# Reshaping a minibinder against a molybdopterin synthase sulfur carrier

The target was the sulfur carrier subunit of molybdopterin synthase from Chloroflexota, a small protein that delivers sulfur during molybdenum cofactor synthesis.

Target sequence: MPVVRFPPALKYYVEDHSEMEISASTVTELLAALVTRYPSLKFHLLDADGKLRRHFNVFVNGEHIRELAGLETKLKPEDKVILMASASGG

The starting binder, 75 residues long: PSLEELFSVESFKKLKENPELLQEYYDAIDKAFGPSEKSDKMSNIFLEGWVNVIRNGADIEAFSRSLKKALEELQ

This is the structural model for those sequences.
């Protein structure tokens, strides 16, 4: 199963896990599975259309998904997914 | 509602009881700046500060003031 690593601010909503294995074939499916397991994550992570909010970034094996297929990027069982928030500055 | 109204102590007290209202905060940030690097920075400042309030008991009035200051600096 792919492994997802969480940004520090979201750990509160995922039982303080820094990372977890999750069954998903695409980034979209991974985000949906996270929200299904942790419903309170939804309000921070996804907009009303169910799309990832723009202040989050997703990397698959070190590449930002904008350089791949975006949210439809396919995931293999060995893949490492990093979810990051934009820097707050200052 | 405007960001000034949403970043008030009274609004944060309602948000504490009604987490679905988070949608209004993020939507208002995106509307105020247009979806941009500025809106992304503001949204992350809001996220980190709000988690600090609900997880660590940080002062809501101080959070409100810091958000209004950040809003001024980014505009």
């Amino acid at each position: 199963m792919p492994v997802v690593r969480f940004p520090p601010a979201l750990k509160y909503y995922v039982e303080d896990h820094s990372e977890m294995e999750i069954s998903a074939s695409t980034v979209t499916e991974l985000l949906a599975a996270l929200v299904t397991r942790y419903p309170s994550l939804k309000f921070h992570l996804l907009d009303a259309d169910g799309k990832l909010r723009r202040h989050f970034n997703v990397f698959v094996n070190g590449e930002h998904i904008r350089e791949l297929a975006g949210l439809e990027t396919k995931l293999k069982p060995e893949d490492k997914v990093i979810l990051m928030a934009s820097a707050s500055g200052g | 509602p405007s960001l000034e109204e949403l970043f008030s102590v009274e609004s944060f007290k309602k948000l504490k009881e009604n987490p679905e209202l988070l949608q209004e905060y993020y939507d208002a940030i995106d509307k105020a700046f247009g979806p941009s690097e500025k809106s992304d920075k503001m949204s992350n400042i809001f996220l980190e500060g709000w988690v600090n309030v609900i997880r660590n008991g940080a002062d809501i009035e101080a959070f409100s003031r810091s958000l209004k200051k950040a809003l001024e600096e980014l505009q």

The site on the target combined a largely hydrophobic patch (Ala9, Leu10, Tyr12, Tyr13, Phe43, His44 and Phe56), a basic loop from Arg53 to His55, and the tail beginning at Ala85. The binder met it mainly through its third and fourth helices. All structures and binding effects described here were computed, and none was tested at the bench.

Every mutation was made in the binder. Each variant was compared with its parent, the best design up to that point, and was carried forward only if it ranked higher.

## 1. Serine in place of Asp40

Asp40, on the fourth helix, lay against target Arg54 and His55 and formed a salt bridge with the arginine. With serine there, predicted engagement with the target held steady. Ser40 stayed against His55 and hydrogen-bonded to the Arg54 backbone, while binder Asp30 paired with target Arg53. These gains may have offset the lost bridge.

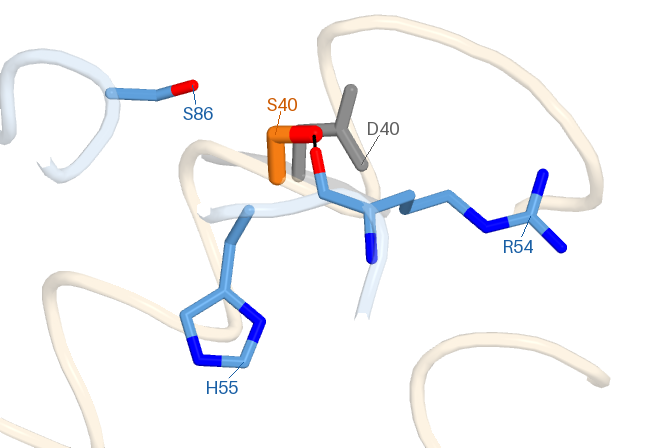
Serine (orange) in place of Asp40 (gray), with target Arg54, His55 and Ser86 in blue. These views use one predicted model apiece and draw its polar contacts as dashes; the text counts only contacts that most of the models share.

## 2. Glutamine in place of Ile45

Ile45, also on the fourth helix, rested on Ser88 in the target's tail. With glutamine, the binder ranked alongside the parent in predicted binding. Gln45 found no lasting partner, so the isoleucine's contact had probably contributed little.

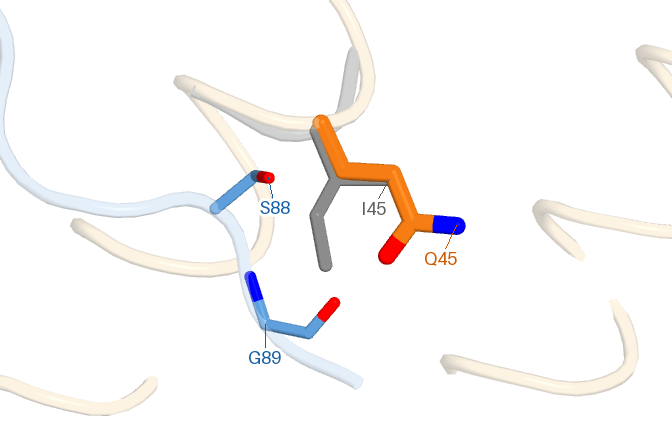
Glutamine in place of Ile45, with target Ser88 and Gly89.

## 3. Glutamate in place of Lys41

Lys41, a turn earlier, only grazed target Ala87. With its charge reversed, binding was expected to be comparable. Glu41 settled against target Ser88 and Gly89, which have no charged side chains and presumably had little preference between the two.

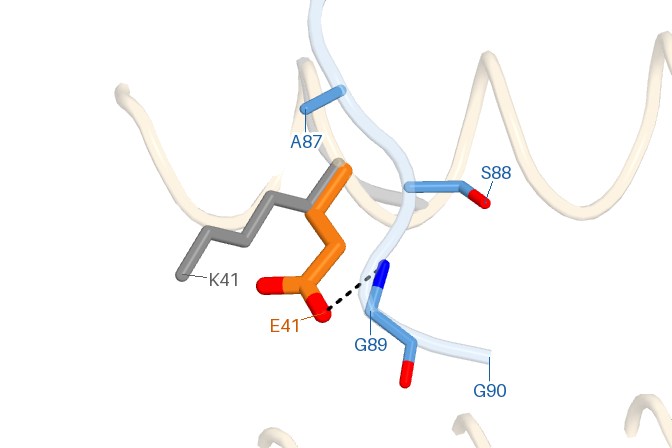
Glutamate in place of Lys41, with the target's tail from Ala87 to Gly90.

## 4. Aspartate in place of Glu20, phenylalanine in place of Tyr26

On the third helix, Glu20 touched target Phe43, while Tyr26 lay among target His44, Arg53 and His55 and hydrogen-bonded to His44. Versus the parent, this variant was predicted to be a far weaker binder. It could not be placed reliably on the target, leaving no contacts to interpret. Loss of the tyrosine hydroxyl was a plausible cause, but the shorter acid could also have mattered.

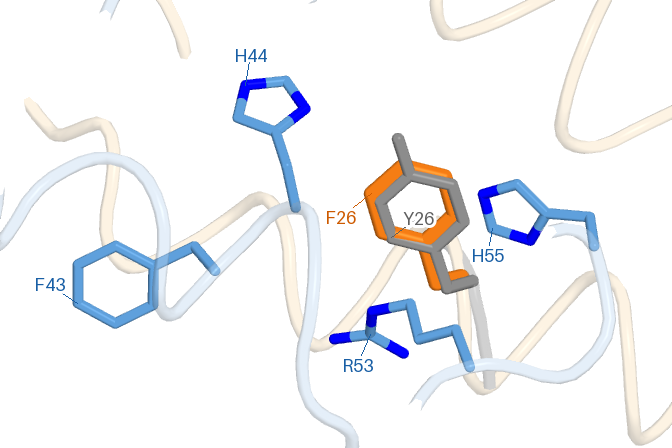
Phenylalanine in place of Tyr26, with target Phe43, His44, Arg53 and His55.

## 5. Serine in place of Glu37, glutamate in place of Ser43

Early in the fourth helix, Glu37 brushed target Arg54 and Ser43 sat against target His55. The two mutations produced equivalent modeled binding. Ser37 remained peripheral, while Glu43 kept the histidine contact and, along with binder Asp30, bridged to target Arg53. Binder Gln23 and Asp27 lost their bonds to that arginine, suggesting an exchange of partners with no net gain.

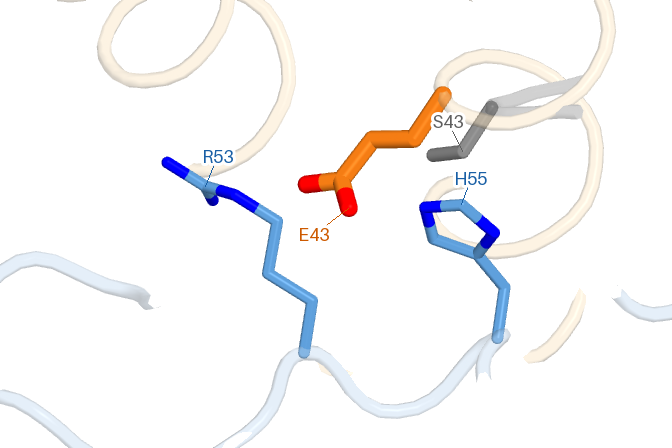
Glutamate in place of Ser43, with target Arg53 and His55.

## 6. Glycine in place of Ser39, lysine in place of Arg55

Ser39 scarcely reached target Arg54. Arg55, at the far end of the fourth helix, leaned on target Tyr12 and formed a salt bridge with target Asp16. Predicted engagement stayed about the same. Gly39 made no steady contact, but Lys55 preserved both of the arginine's interactions, as one might expect of another long, positive side chain.

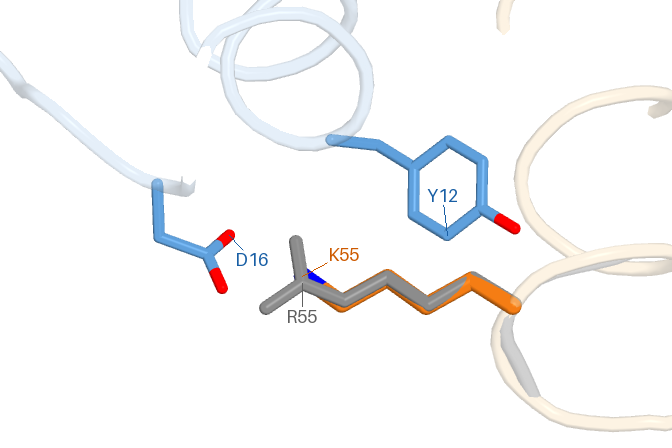
Lysine in place of Arg55, with target Tyr12 and Asp16.

## 7. Threonine in place of Ser36, isoleucine in place of Leu47

Ser36, in the loop between the contact helices, skimmed target Arg54, and Leu47 nestled among target Ala9, Leu10, His44 and Phe56. With both mutations, the binder ranked far below the parent in predicted binding. Thr36 gained a backbone hydrogen bond to Arg54 as binder Pro35 lost touch with it, and Ile47 no longer reached Leu10 or Phe56. Isoleucine branches closer to the backbone and probably filled the patch poorly, though its effect was not isolated.

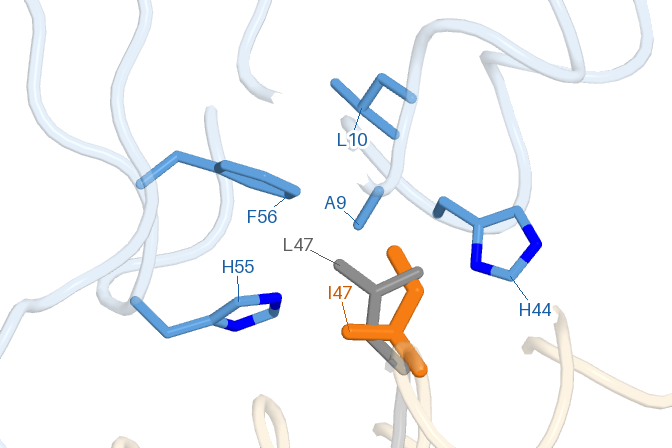
Isoleucine in place of Leu47, with target Ala9, Leu10, His44, His55 and Phe56.

## 8. Phenylalanine in place of Tyr26, aspartate in place of Pro35

Tyr26 supplied the hydrogen bond to target His44, and Pro35, in the loop, rested against target Arg54. With both replaced, binding was expected to be far poorer. Again no trustworthy bound arrangement emerged. Phenylalanine was common to both such variants, which strengthened the suspicion that the hydroxyl mattered without proving it.

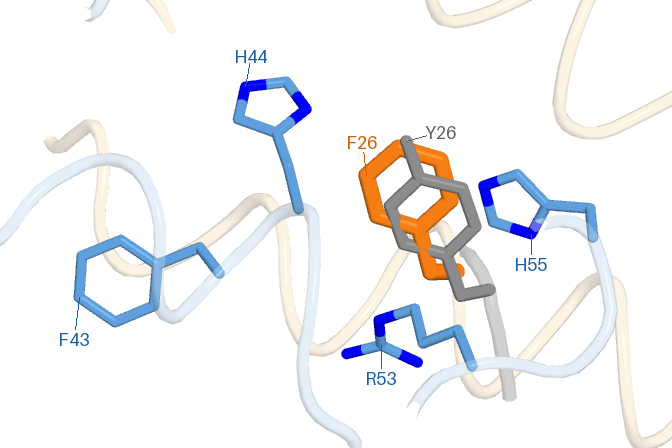
Phenylalanine in place of Tyr26, with target Phe43, His44, Arg53 and His55.

## 9. Leucine in place of Arg55

Arg55 both contacted target Tyr12 and paired with target Asp16. Versus the parent, the leucine variant was predicted to be much the weaker binder. Leu55 kept the tyrosine contact but could not form the salt bridge. Since lysine had been tolerated, positive charge seemed to be what this position needed.

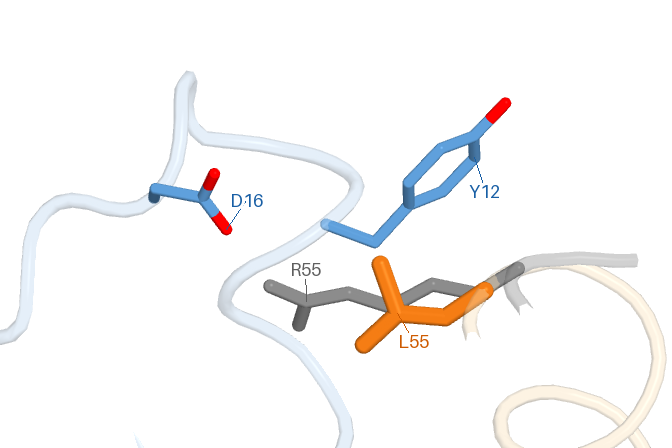
Leucine in place of Arg55, with target Tyr12 and Asp16.

## 10. Threonine in place of Tyr26

Tyr26 spanned target His44, Arg53 and His55. Threonine produced looser modeled binding than the parent's. It made hydrogen bonds to target Arg53 and the Phe43 backbone, but lost the bond to His44 and the contact with His55. Among other shifts, binder Leu47 came away from target Phe56. The new polar contacts apparently did not make up for the tyrosine's fit.

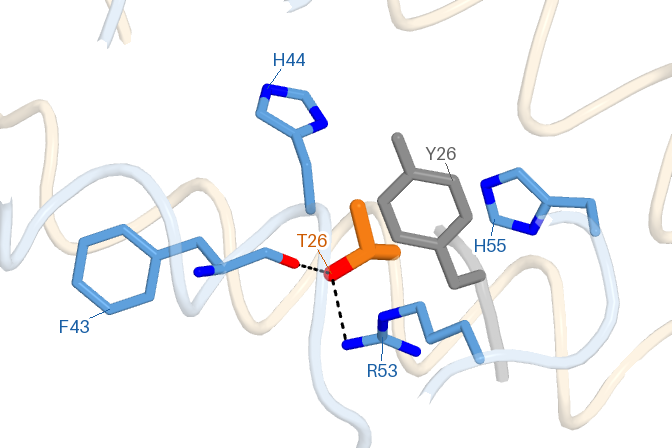
Threonine in place of Tyr26, with target Phe43, His44, Arg53 and His55.

## 11. Valine in place of Ile54, lysine in place of Arg55

Ile54 lay across target Tyr12 and Tyr13, next to Arg55 and its bridge to target Asp16. This variant's predicted engagement intensified, and it became the parent. Val54 touched only Tyr12, Lys55 kept the arginine's contacts, and binder Val51 and Gln23 newly reached target Tyr12 and Ala48, respectively. Less bulk may have let the helix seat better, although neither mutation was tested alone.

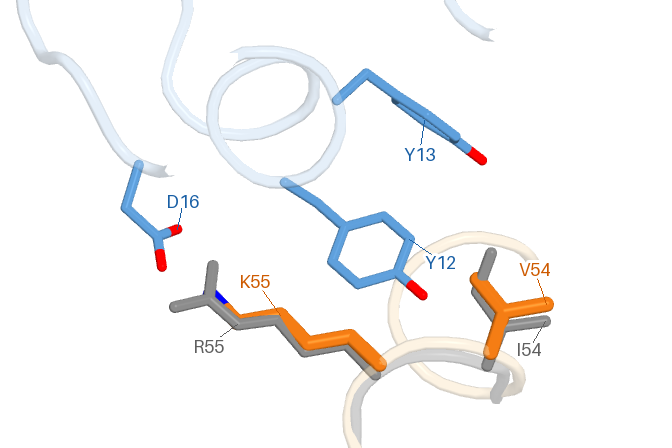
Valine in place of Ile54 and lysine in place of Arg55, with target Tyr12, Tyr13 and Asp16.

## 12. Glutamate in place of Lys41

In the new parent, Lys41 made glancing contacts along the target's tail from Ala87 to Gly90. With glutamate, the binder ranked level with that parent in predicted binding. Glu41 rested on target Ser88, and once more the charge here seemed unimportant.

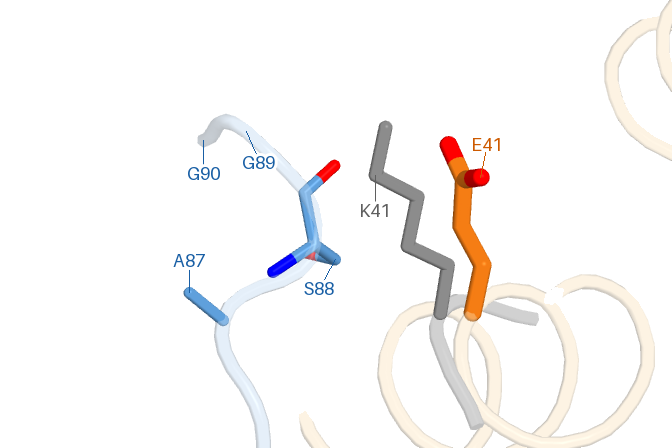
Glutamate in place of Lys41, with target Ala87, Ser88, Gly89 and Gly90.

## 13. Phenylalanine in place of Glu37, tyrosine in place of Lys41

Glu37 lightly touched target Arg54, as Lys41 did the target's tail. With aromatic rings at both positions, binding was expected to be poorer. Phe37 remained marginal and Tyr41 lay on target Ser88, so the contacts did not explain the decline.

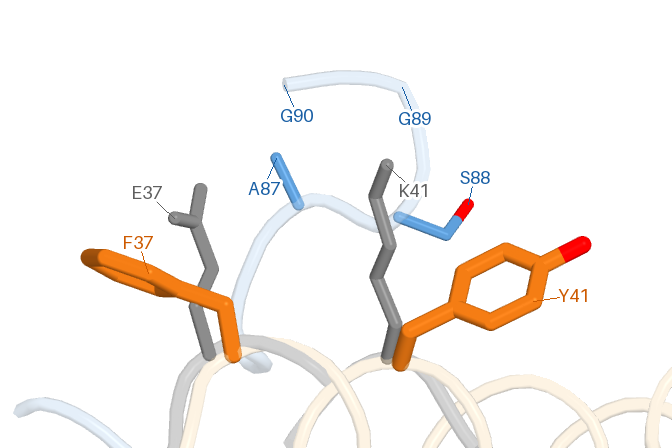
Tyrosine in place of Lys41 and phenylalanine in place of Glu37, with target Ala87 to Gly90.

## 14. Glutamate in place of Ser36, tyrosine in place of Asp40

Ser36 grazed target Arg54, which Asp40 held in a salt bridge. Versus the parent, this variant was predicted to bind far more weakly. Glu36 had no stable partner, Tyr40 met target Arg54 and His55 without the bridge, and binder Gln23 left target Ala48. Serine had given up the same bridge harmlessly, so tyrosine's bulk or the loop mutation seemed the likelier cause.

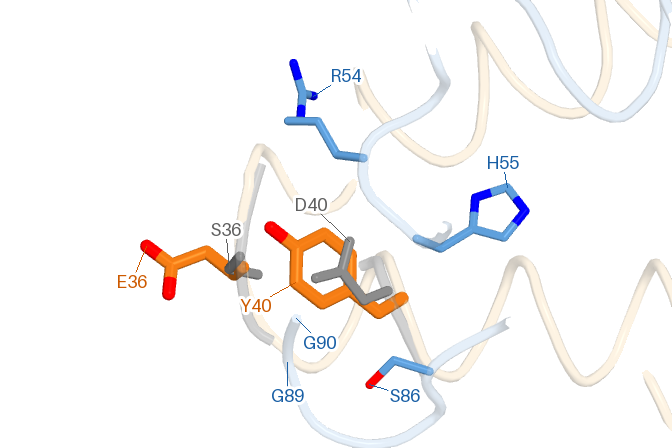
Tyrosine in place of Asp40 and glutamate in place of Ser36, with target Arg54, His55, Ser86, Gly89 and Gly90.

## 15. Isoleucine in place of Glu20, tryptophan in place of Val51

Glu20 touched target Phe43, and Val51 fitted against target Tyr12 and Tyr13. The mutations produced much looser modeled binding. Ile20 kept its contact, but Trp51 only skimmed target Ala9 and Tyr12. The indole was probably too large for the space, though a cost from isoleucine could not be excluded.

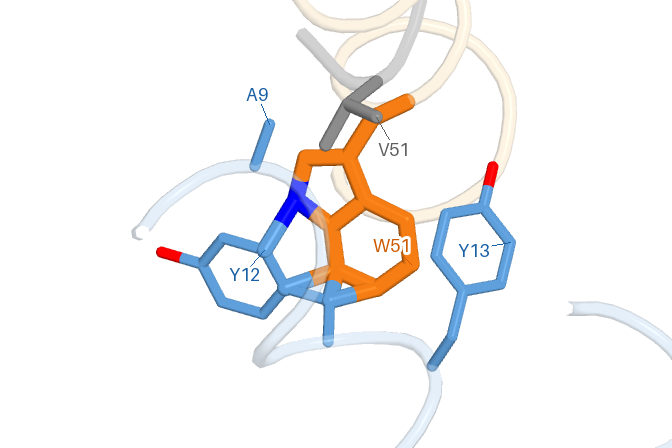
Tryptophan in place of Val51, with target Ala9, Tyr12 and Tyr13.

## 16. Glutamine in place of Pro35, methionine in place of Lys55

Pro35 lay against target Arg54, while Lys55 touched target Tyr12 and paired with Asp16. Predicted engagement faded sharply. Gln35 and Met55 still met Arg54 and Tyr12, respectively, but the salt bridge vanished and binder Val54 slipped off Tyr12. This echoed the result with leucine at 55, although removing the loop's proline may have contributed.

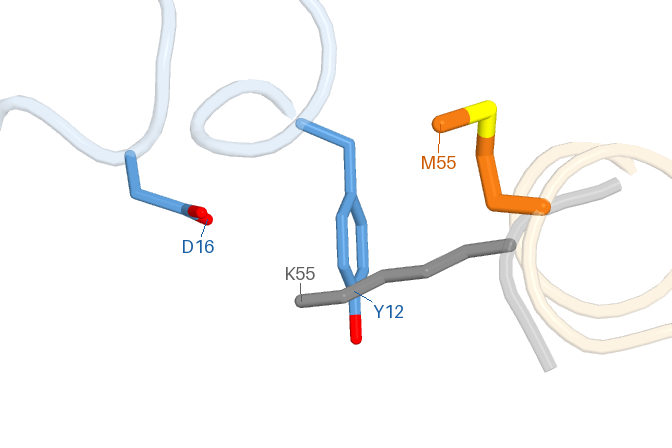
Methionine in place of Lys55, with target Tyr12 and Asp16.

## 17. Glycine in place of Gln23

Gln23, on the third helix, rested against target Ala48. With glycine, the binder ranked above the parent in predicted binding and replaced it. Gly23 only brushed target Phe43 and Arg53, so added contacts did not account for the gain. Removing the side chain may have eased crowding.

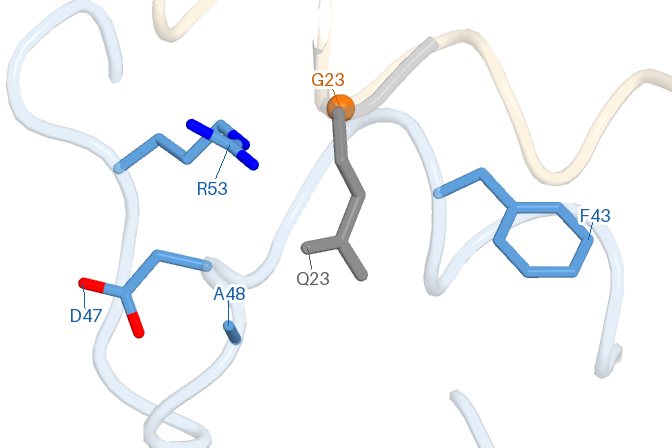
Glycine in place of Gln23, with target Phe43, Asp47, Ala48 and Arg53.

## 18. Valine in place of Asn44, threonine in place of Val51

Asn44 hydrogen-bonded to the backbone of target Ser86 and touched Ser88, while Val51 sat against target Tyr12 and Tyr13. With both replaced, binding was expected to be better, and the mutations were kept. Val44 traded the hydrogen bond for broader contact with target His55, Ala85, Ser86 and Ser88. Thr51, close to valine in shape, retained both tyrosines and added a hydrogen bond to Tyr13. Either change, or both, could have supplied the gain.

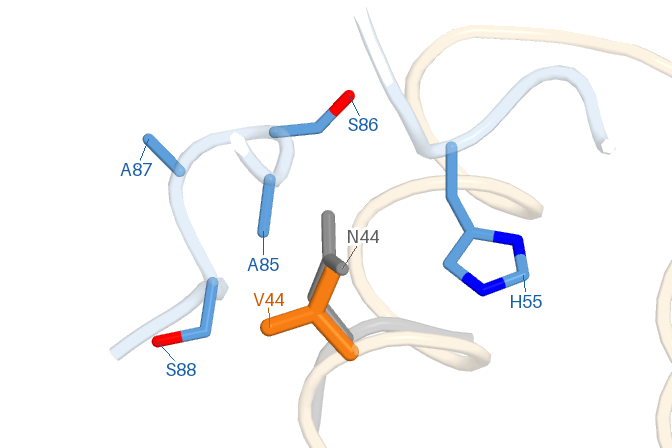
Valine in place of Asn44, with target His55 and Ala85 to Ser88.

## The final design and the target's preferences

Variant 18 was the best design, with a confidently modeled interface and far better predicted binding than the start. It carried Gly23, Val44, Thr51, Val54 and Lys55.

Final sequence: PSLEELFSVESFKKLKENPELLGEYYDAIDKAFGPSEKSDKMSVIFLEGWTNVVKNGADIEAFSRSLKKALEELQ

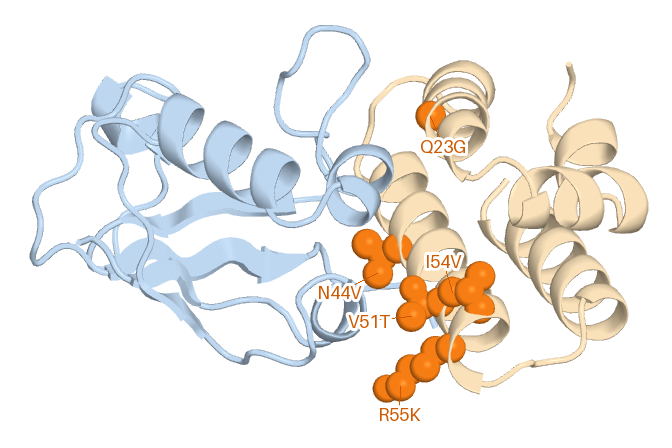
The final complex, with the target in pale blue, the binder in pale orange and side chains that differ from the start as orange spheres.

The predictions favored a binder built around Tyr26, hydrogen-bonded to target His44, and Leu47, reaching into the hydrophobic patch. Beside the target's Tyr12 and Tyr13 they favored compact side chains, threonine at 51 and valine at 54, followed by lysine or arginine at 55. The variants pointed to a need for that charge, although the final model retained only the contact with Tyr12 and not the bridge to target Asp16. Glycine suited position 23, and valine at 44, introduced together with Thr51, fitted against the target's tail. Binder Asp27 and Asp40 complemented the basic loop, though serine also served at 40.

The predictions argued against replacing Tyr26 or putting an uncharged, hydrophobic residue at 55. Less certainly, because these mutations came in pairs, they also disfavored isoleucine at 47, large aromatics at 40 or 51, and rings at both 37 and 41.